# Tuning a minibinder against a putative N-acetyl-muramidase

The target is a putative N-acetyl-muramidase from *Streptococcus hyointestinalis*.

Target sequence: MFVFVTPLVVHREGLSAQEKAETSQTKTAFIKSIAPASQELAKAYGIKPSIIIAQASLESDFGRTLLARRYDNLFNSKALTGEAFIKLRDSNGQLVSYARYKSYQESISAYLAQLKAGQVGNSNSYKLFVANKNVNTLADVLQSSGFSTSKTYAKELKSIIKTYQLTDYDK

Starting binder sequence: MSPEDRFLALVMARYERLGGPSLSDEQVFSIMAETYDEVYEDELEGADIAADNRRFKRAVRKAFRLVRAARRAA

The predicted pose of the binder on its target:
């Protein structure tokens, strides 16, 4: 039984618009594939699913990174002591032990647990996720608190949340 | 889902959006298997993440170009 069977309906547009639509559909398919796990797990931690989906999308380039494709690692999580891992070179050429997961759900679960344990961001990061019910405000707060060193982090998160209407998953 | 399945899904999503008459599933699968084998054979321990990401994107684009070319020849 093949997974690539094609019962899907397709809409066509002009060439440039078609290329944009093709890229957008791929990203939408990724978001839909992680939404159930994100909704279940983030809600259990008191966190809005939309910010988790946005972060997973940003960090994994909508599932297209090596870590996401081959190792189910959506957040570029480093391996903890005793975890299954793969050693890969980061953007600085540094060899890093990244976590290997068996599913996207496992990656999301590990990320949330590490966040609550203060192992991602800083000791206050988890509280920021819980306290900020507006995810656009949360994106700004995460950037200003140093959660990411990227100068465009909040803008990128907000763009993804808006473009894919991710707050619909928060209901 | 396996890495191969994820590669196939990406190409198939683009291919299906083209609409109209299409290649057989066997033709699309053959093109995809060939192009994926070009990227799958690399040793990954110690791999540069950014370089691999670029190579993967090129493989997906190549597979899609080959599918489009095969459609025009049919």
């Amino acid at each position: 039984m093949f997974v690539f069977v094609t019962p899907l309906v397709v809409h066509r547009e002009g060439l440039s618009a078609q290329e944009k639509a093709e890229t957008s559909q791929t990203k939408t398919a990724f978001i839909k594939s992680i939404a159930p796990a994100s909704q279940e797990l983030a809600k259990a931690y008191g966190i809005k699913p939309s910010i988790i989906i946005a972060q997973a999308s940003l960090e994994s380039d909508f599932g297209r990174t090596l870590l996401a494709r081959r190792y189910d690692n959506l957040f570029n999580s480093k391996a903890l002591t005793g975890e299954a891992f793969i050693k890969l070179r980061d953007s600085n050429g540094q060899l890093v032990s990244y976590a290997r997961y068996k599913s996207y759900q496992e990656s999301i679960s590990a990320y949330l647990a590490q966040l609550k344990a203060g192992q991602v961001g800083n000791s206050n990061s988890y509280k920021l996720f819980v306290a900020n019910k507006n995810v656009n405000t949360l994106a700004d707060v995460l950037q200003s608190s140093g959660f990411s060193t990227s100068k465009t982090y909040a803008k990128e998160l907000k763009s993804i949340i808006k473009t894919y209407q991710l707050t619909d998953y928060d209901k | 889902m396996s890495p191969e399945d994820r590669f196939l899904a990406l190409v198939m999503a683009r291919y299906e959006r083209l609409g109209g008459p299409s290649l057989s599933d066997e033709q699309v699968f053959s093109i995809m298997a060939e192009t994926y084998d070009e990227v799958y054979e690399d040793e990954l321990e110690g791999a540069d993440i950014a370089a691999d990401n670029r190579r993967f994107k090129r493989a997906v684009r190549k597979a899609f170009r080959l599918v489009r070319a095969a459609r025009r020849a049919a």

All structures and effects on binding described here are computed predictions, not laboratory measurements.

## 1. E16→Y

Modeling suggests that with E16→Y the binder roughly retains its affinity for the target. Position 16 lies in the binder's first helix, where neither glutamate nor tyrosine makes lasting contact with the target. The pose shifts, but the aromatic ring finds no partner, and the starting design remains the incumbent.

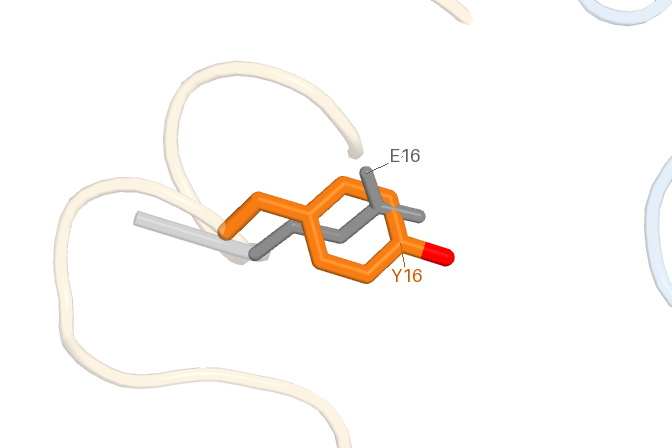
E16→Y, with the old binder overlaid on the new pose and no target residue near enough to draw; close-ups show old side chains in gray, new ones in orange and target residues in blue. These views use one predicted model apiece and draw its polar contacts as dashes; some don't hold up in repeat predictions, and the text doesn't count them.

## 2. D52→Y

Under the D52→Y variant, interaction with the target is predicted to be strongly disfavored. Binder D52, in helix 3, rests against target L66 and forms a salt bridge with target R69. With tyrosine, the binder cannot be placed reliably, so there are no new contacts to interpret. Lost charge and added bulk are both plausible causes, and D52 stays.

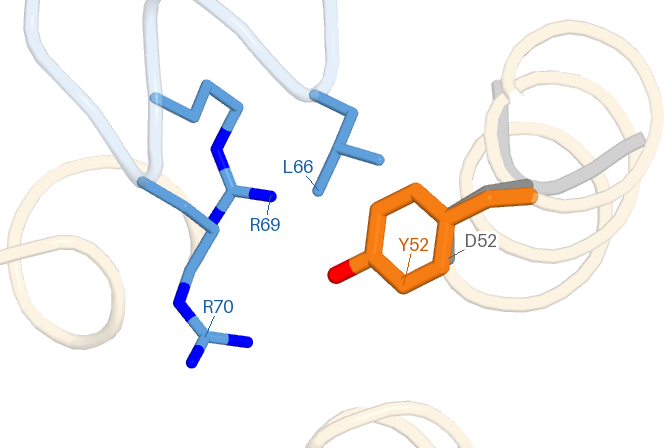
D52→Y with target L66, R69 and R70.

## 3. F56→W

The model suggests that F56→W leaves affinity for the target higher than before. Both rings, projecting from helix 3, lie against target R69, and the pose shifts. The larger indole may offer arginine a better surface in this arrangement, though no new contact accounts for the gain. This variant becomes the incumbent.

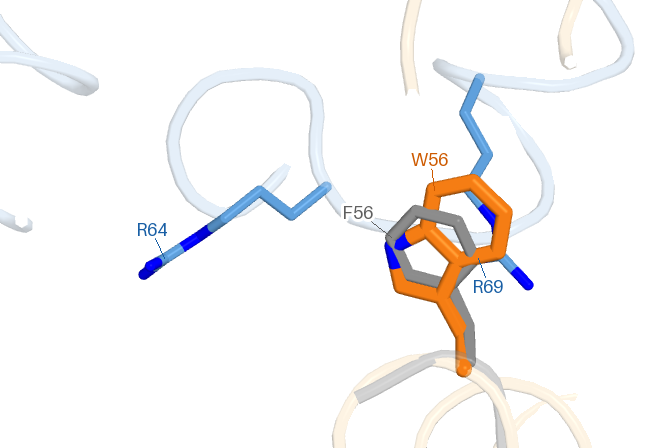
F56→W with target R64 and R69.

## 4. A47→L

For A47→L, the predicted direction of binding is downward. Binder A47, in the loop before helix 3, makes a backbone-to-backbone hydrogen bond with target R89. Leucine keeps that bond and adds contact with target L66, but the pose moves and binder E45 loses its contact with target K87. The rearrangement may cost more than the hydrophobic contact returns, and the incumbent stands.

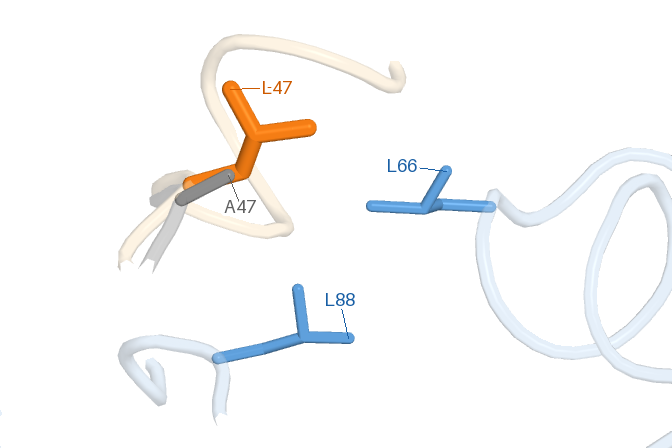
A47→L with target L66 and L88.

## 5. D25→E + G46→D + N53→E

The computed outcome of D25→E + G46→D + N53→E is a greatly destabilized complex. Position 25 in helix 2, previously without a stable partner, now puts a glutamate against target E22. In the loop, D46 touches target L95 but lacks the backbone hydrogen bond that glycine makes with target K87. In helix 3, N53's hydrogen bonds to target R69 and the L66 backbone give way to a glutamate near target D61.

The binder also repositions, trading helix 1 contacts for others through its F29, D37 and L44. Repulsion between acids is a likely contributor, but no single mutation can be blamed. None is kept.

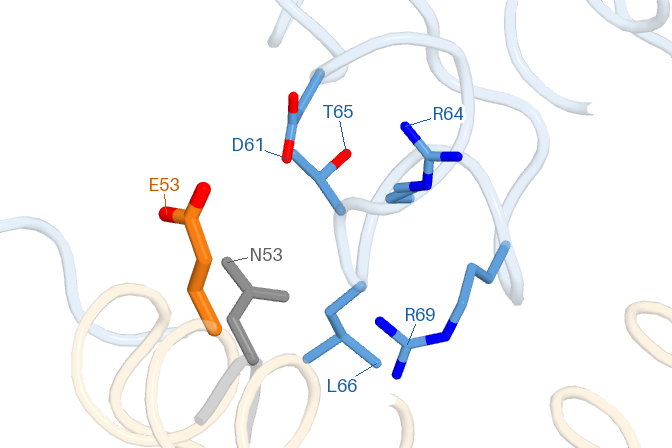
N53→E with target D61, R64, T65, L66 and R69.

## 6. D42→L

Modeling suggests that upon D42→L the binder loses much of its affinity. Loop residue D42 only grazes target R70, yet the leucine variant has no dependable placement on the target. So slight a contact does not explain the loss; the aspartate may support the loop's shape or complement the nearby positive charge. The incumbent keeps D42.

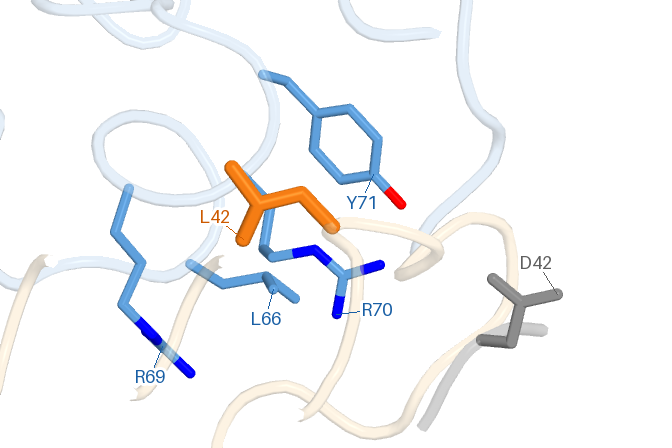
D42→L overlaid on the earlier design's pose, with target L66, R69, R70 and Y71.

## 7. D52→V

With D52→V, interaction with the target is expected to be disfavored. Valine preserves the contact with target L66 but cannot form the salt bridge to target R69. The pose shifts, and binder R6 loses its packing against target R69 and its hydrogen bond to the target A68 backbone. Since both a small and a large uncharged replacement fare worse, the charge probably matters, and D52 is retained.

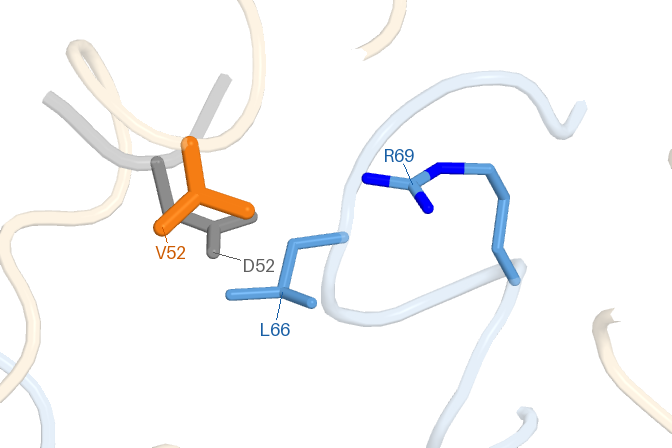
D52→V with target L66 and R69.

## 8. D25→V

According to the model, D25→V leaves affinity higher than before. Where aspartate has no lasting contact, valine settles against target E22 and Q25. A nonpolar side chain can cover the methylene groups of these polar residues without being repelled by E22, which may explain the gain.

The pose changes too. Binder E26 and F29 meet target A29 and T26, respectively, and binder D37 gains a backbone hydrogen bond with target R70. Meanwhile, binder P3 leaves R70, and binder R6 loses its hydrogen bonds to the target backbone. Contact thus moves from helix 1 toward helix 2, and the new incumbent carries V25 and W56.

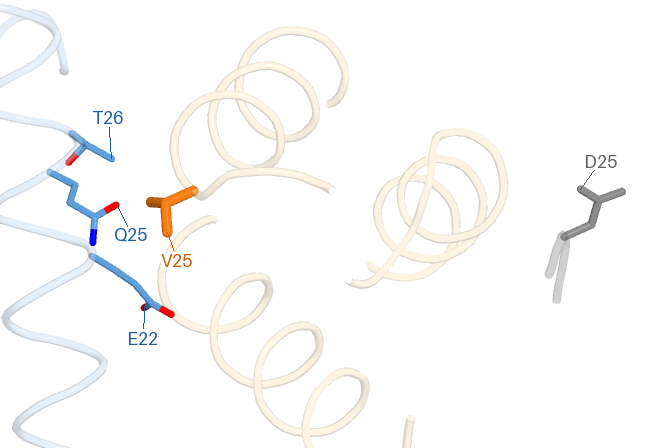
D25→V, with the old binder overlaid on the new pose, beside target E22, Q25 and T26.

## 9. V25→A

For V25→A, predicted binding moves downward. Alanine still touches target Q25 but no longer reaches target E22, suggesting that valine contributes useful bulk as well as removing a charge. A new contact between binder Y36 and target R69 does not make up the difference, so V25 stays.

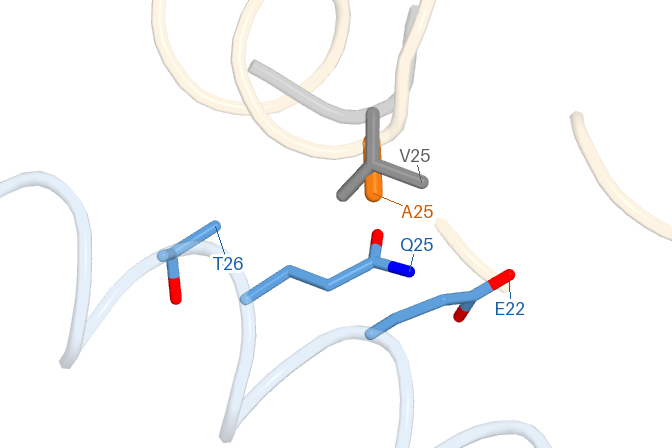
V25→A with target E22, Q25 and T26.

## 10. Y40→F

The modeled outcome of Y40→F is a complex about as stable as before. Loop residue Y40 has a backbone hydrogen bond with target R70, whereas phenylalanine only brushes that residue. Binder Y36 again comes against target R69. These changes may be minor or may cancel, and the incumbent is unchanged.

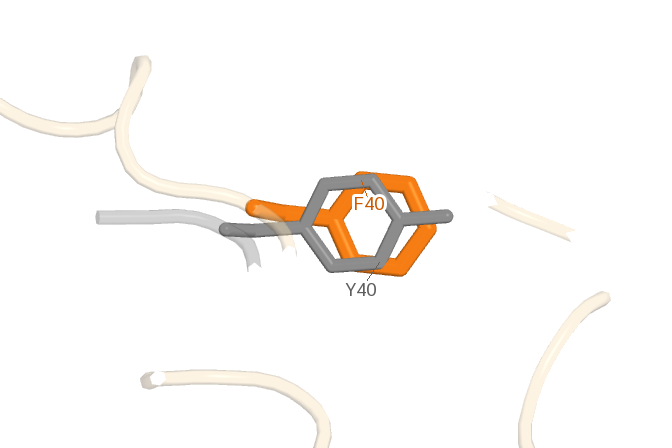
Y40→F, with no target residue near enough to draw.

## 11. A33→V + A47→L + W56→F

Modeling suggests that upon A33→V + A47→L + W56→F the binder gains affinity. In helix 2, V33 reaches target R69, where alanine has no consistent contact. L47 adds packing against target L66 while keeping the backbone bond to target R89. F56 lies against target R64 and R69, as W56 does in the incumbent, and binder Y36 also meets R69.

Earlier, A47→L alone lowers predicted affinity, and tryptophan outperforms phenylalanine, but both comparisons precede the pose change that accompanies V25. V33 may outweigh those costs, or the new pose may have altered the preferences; this variant cannot separate the possibilities. All three mutations pass into the new incumbent.

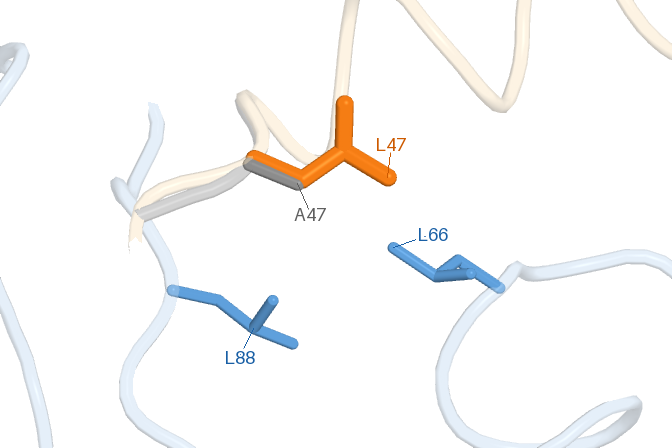
A47→L with target L66 and L88.

## 12. L47→I

Under L47→I, interaction with the target is predicted to be essentially unaffected. Isoleucine gives up the contact with target L66 but holds the backbone hydrogen bond with target R89. Side-chain packing from this position therefore seems dispensable. The incumbent keeps L47.

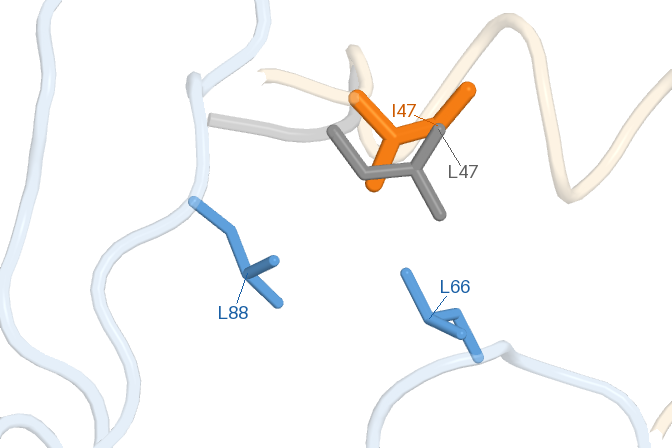
L47→I with target L66 and L88.

## 13. E43→T + N53→E + F56→K

The model suggests that E43→T + N53→E + F56→K leaves affinity far lower than before. In the loop, threonine loses E43's faint contact with target R70. N53 touches target T65 and hydrogen-bonds to the target L66 backbone, whereas E53 sits near the like charge of target D61. K56 bonds to the backbone of target R64, but replaces aromatic packing with a positive charge beside target R69.

The pose shifts, and binder V25, F29 and Y36 lose contacts with target Q25, T26 and R69, respectively. Charge repulsion is a reasonable inference, although N53→E is again not tested alone. The incumbent stands.

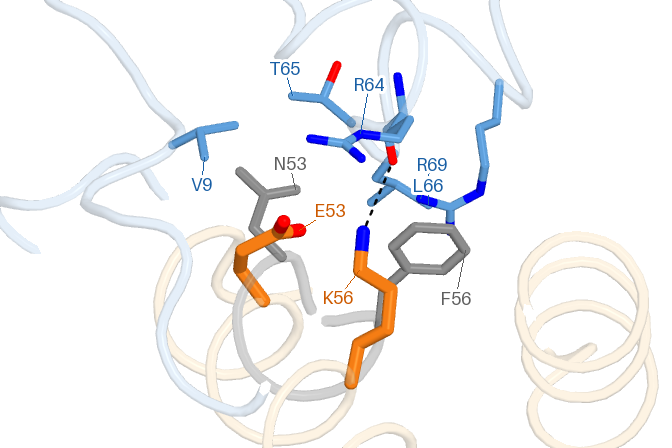
N53→E + F56→K with target V9, R64, T65, L66 and R69.

## 14. V25→H

For V25→H, the computed direction of binding is downward. Like valine, histidine lies against target E22 and Q25, and it adds hydrogen bonds to Q25 and the E22 backbone. The contacts alone do not explain the decline. Stripping water from a polar ring may cost more than those bonds repay, and V25 is retained.

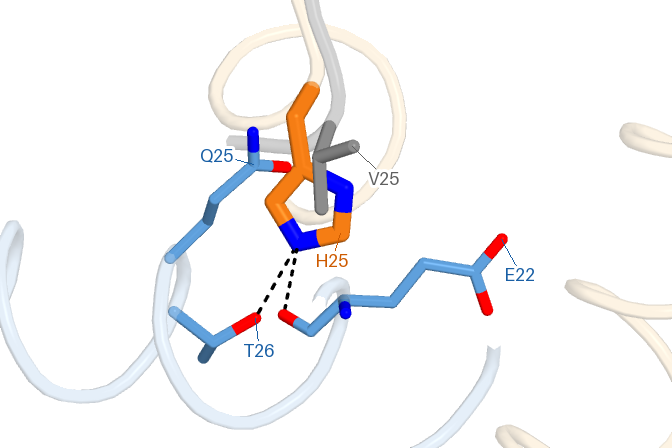
V25→H with target E22, Q25 and T26.

## 15. V33→I + R61→K + F64→Y

The predicted outcome of V33→I + R61→K + F64→Y is a less stable complex. I33 touches target R69 as valine does. In helix 3, R61's packing and salt bridge with target E19 disappear, and lysine merely skims target E13. Y64 keeps the ring's contact with target E22 and adds a hydrogen bond to it.

Binder R68 takes up a salt bridge with target E19, but binder V25 and I49 lose packing against target Q25 and R89, respectively. Losing R61 may matter, though its effect is not isolated. These mutations are dropped.

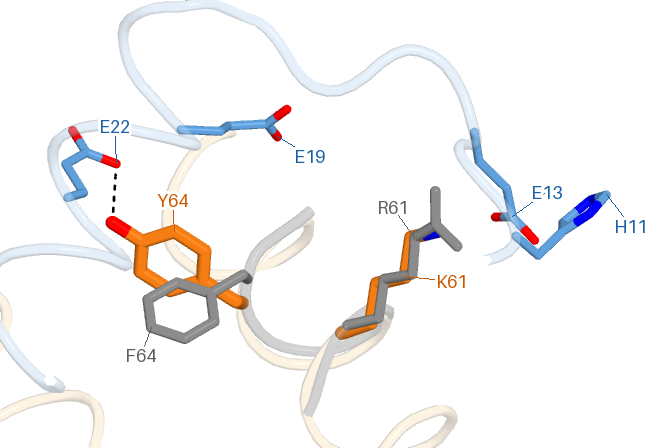
R61→K + F64→Y with target H11, E13, E19 and E22.

## What the target wants from a binder

The best design is variant 11, predicted to bind far better than the start. It carries D25→V + A33→V + A47→L, with position 56 back to phenylalanine.

Final binder sequence: MSPEDRFLALVMARYERLGGPSLSVEQVFSIMVETYDEVYEDELEGLDIAADNRRFKRAVRKAFRLVRAARRAA

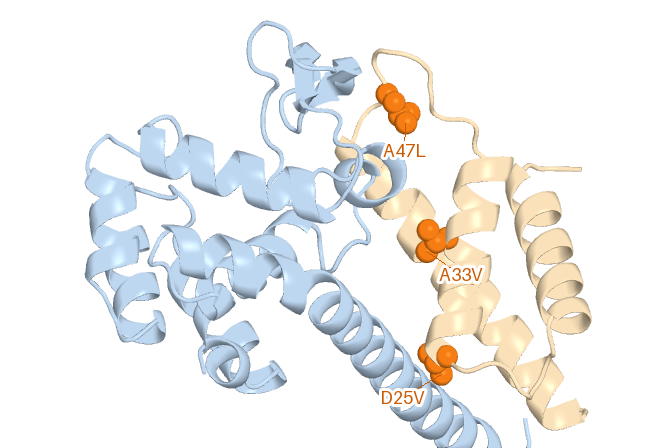
The final complex, with the target in pale blue, the binder in pale orange and side chains that differ from the start as orange spheres.

The predictions favor a binder that surrounds target R69 with acidic and hydrophobic side chains: D37 and D52 supply salt bridges, while V33, Y36 and an aromatic ring at 56 supply packing. Against target E22 and Q25, they favor a compact nonpolar residue at binder position 25, with valine ahead of alanine, histidine and aspartate. Nearby, binder F29 covers target T26 and R64.

In the modeled complex, the backbones of binder residues 46, 47 and 49 pair with the target strand at K87 and R89, and hydrophobic I49 nestles against target L67, L88 and Y98. Neutral N53 bonds to the target L66 backbone. The binder's basic K57, R61 and R68 meet target D61, E19 and E22, respectively.

The predictions disfavor uncharged replacements for binder D52 and leucine in place of D42. Less directly, the combined variants argue against acids at 25 or 53 and lysine at 56, each of which faces a like charge on the target. An added contact is not necessarily a predicted gain, so each is best judged together with what happens across the rest of the interface.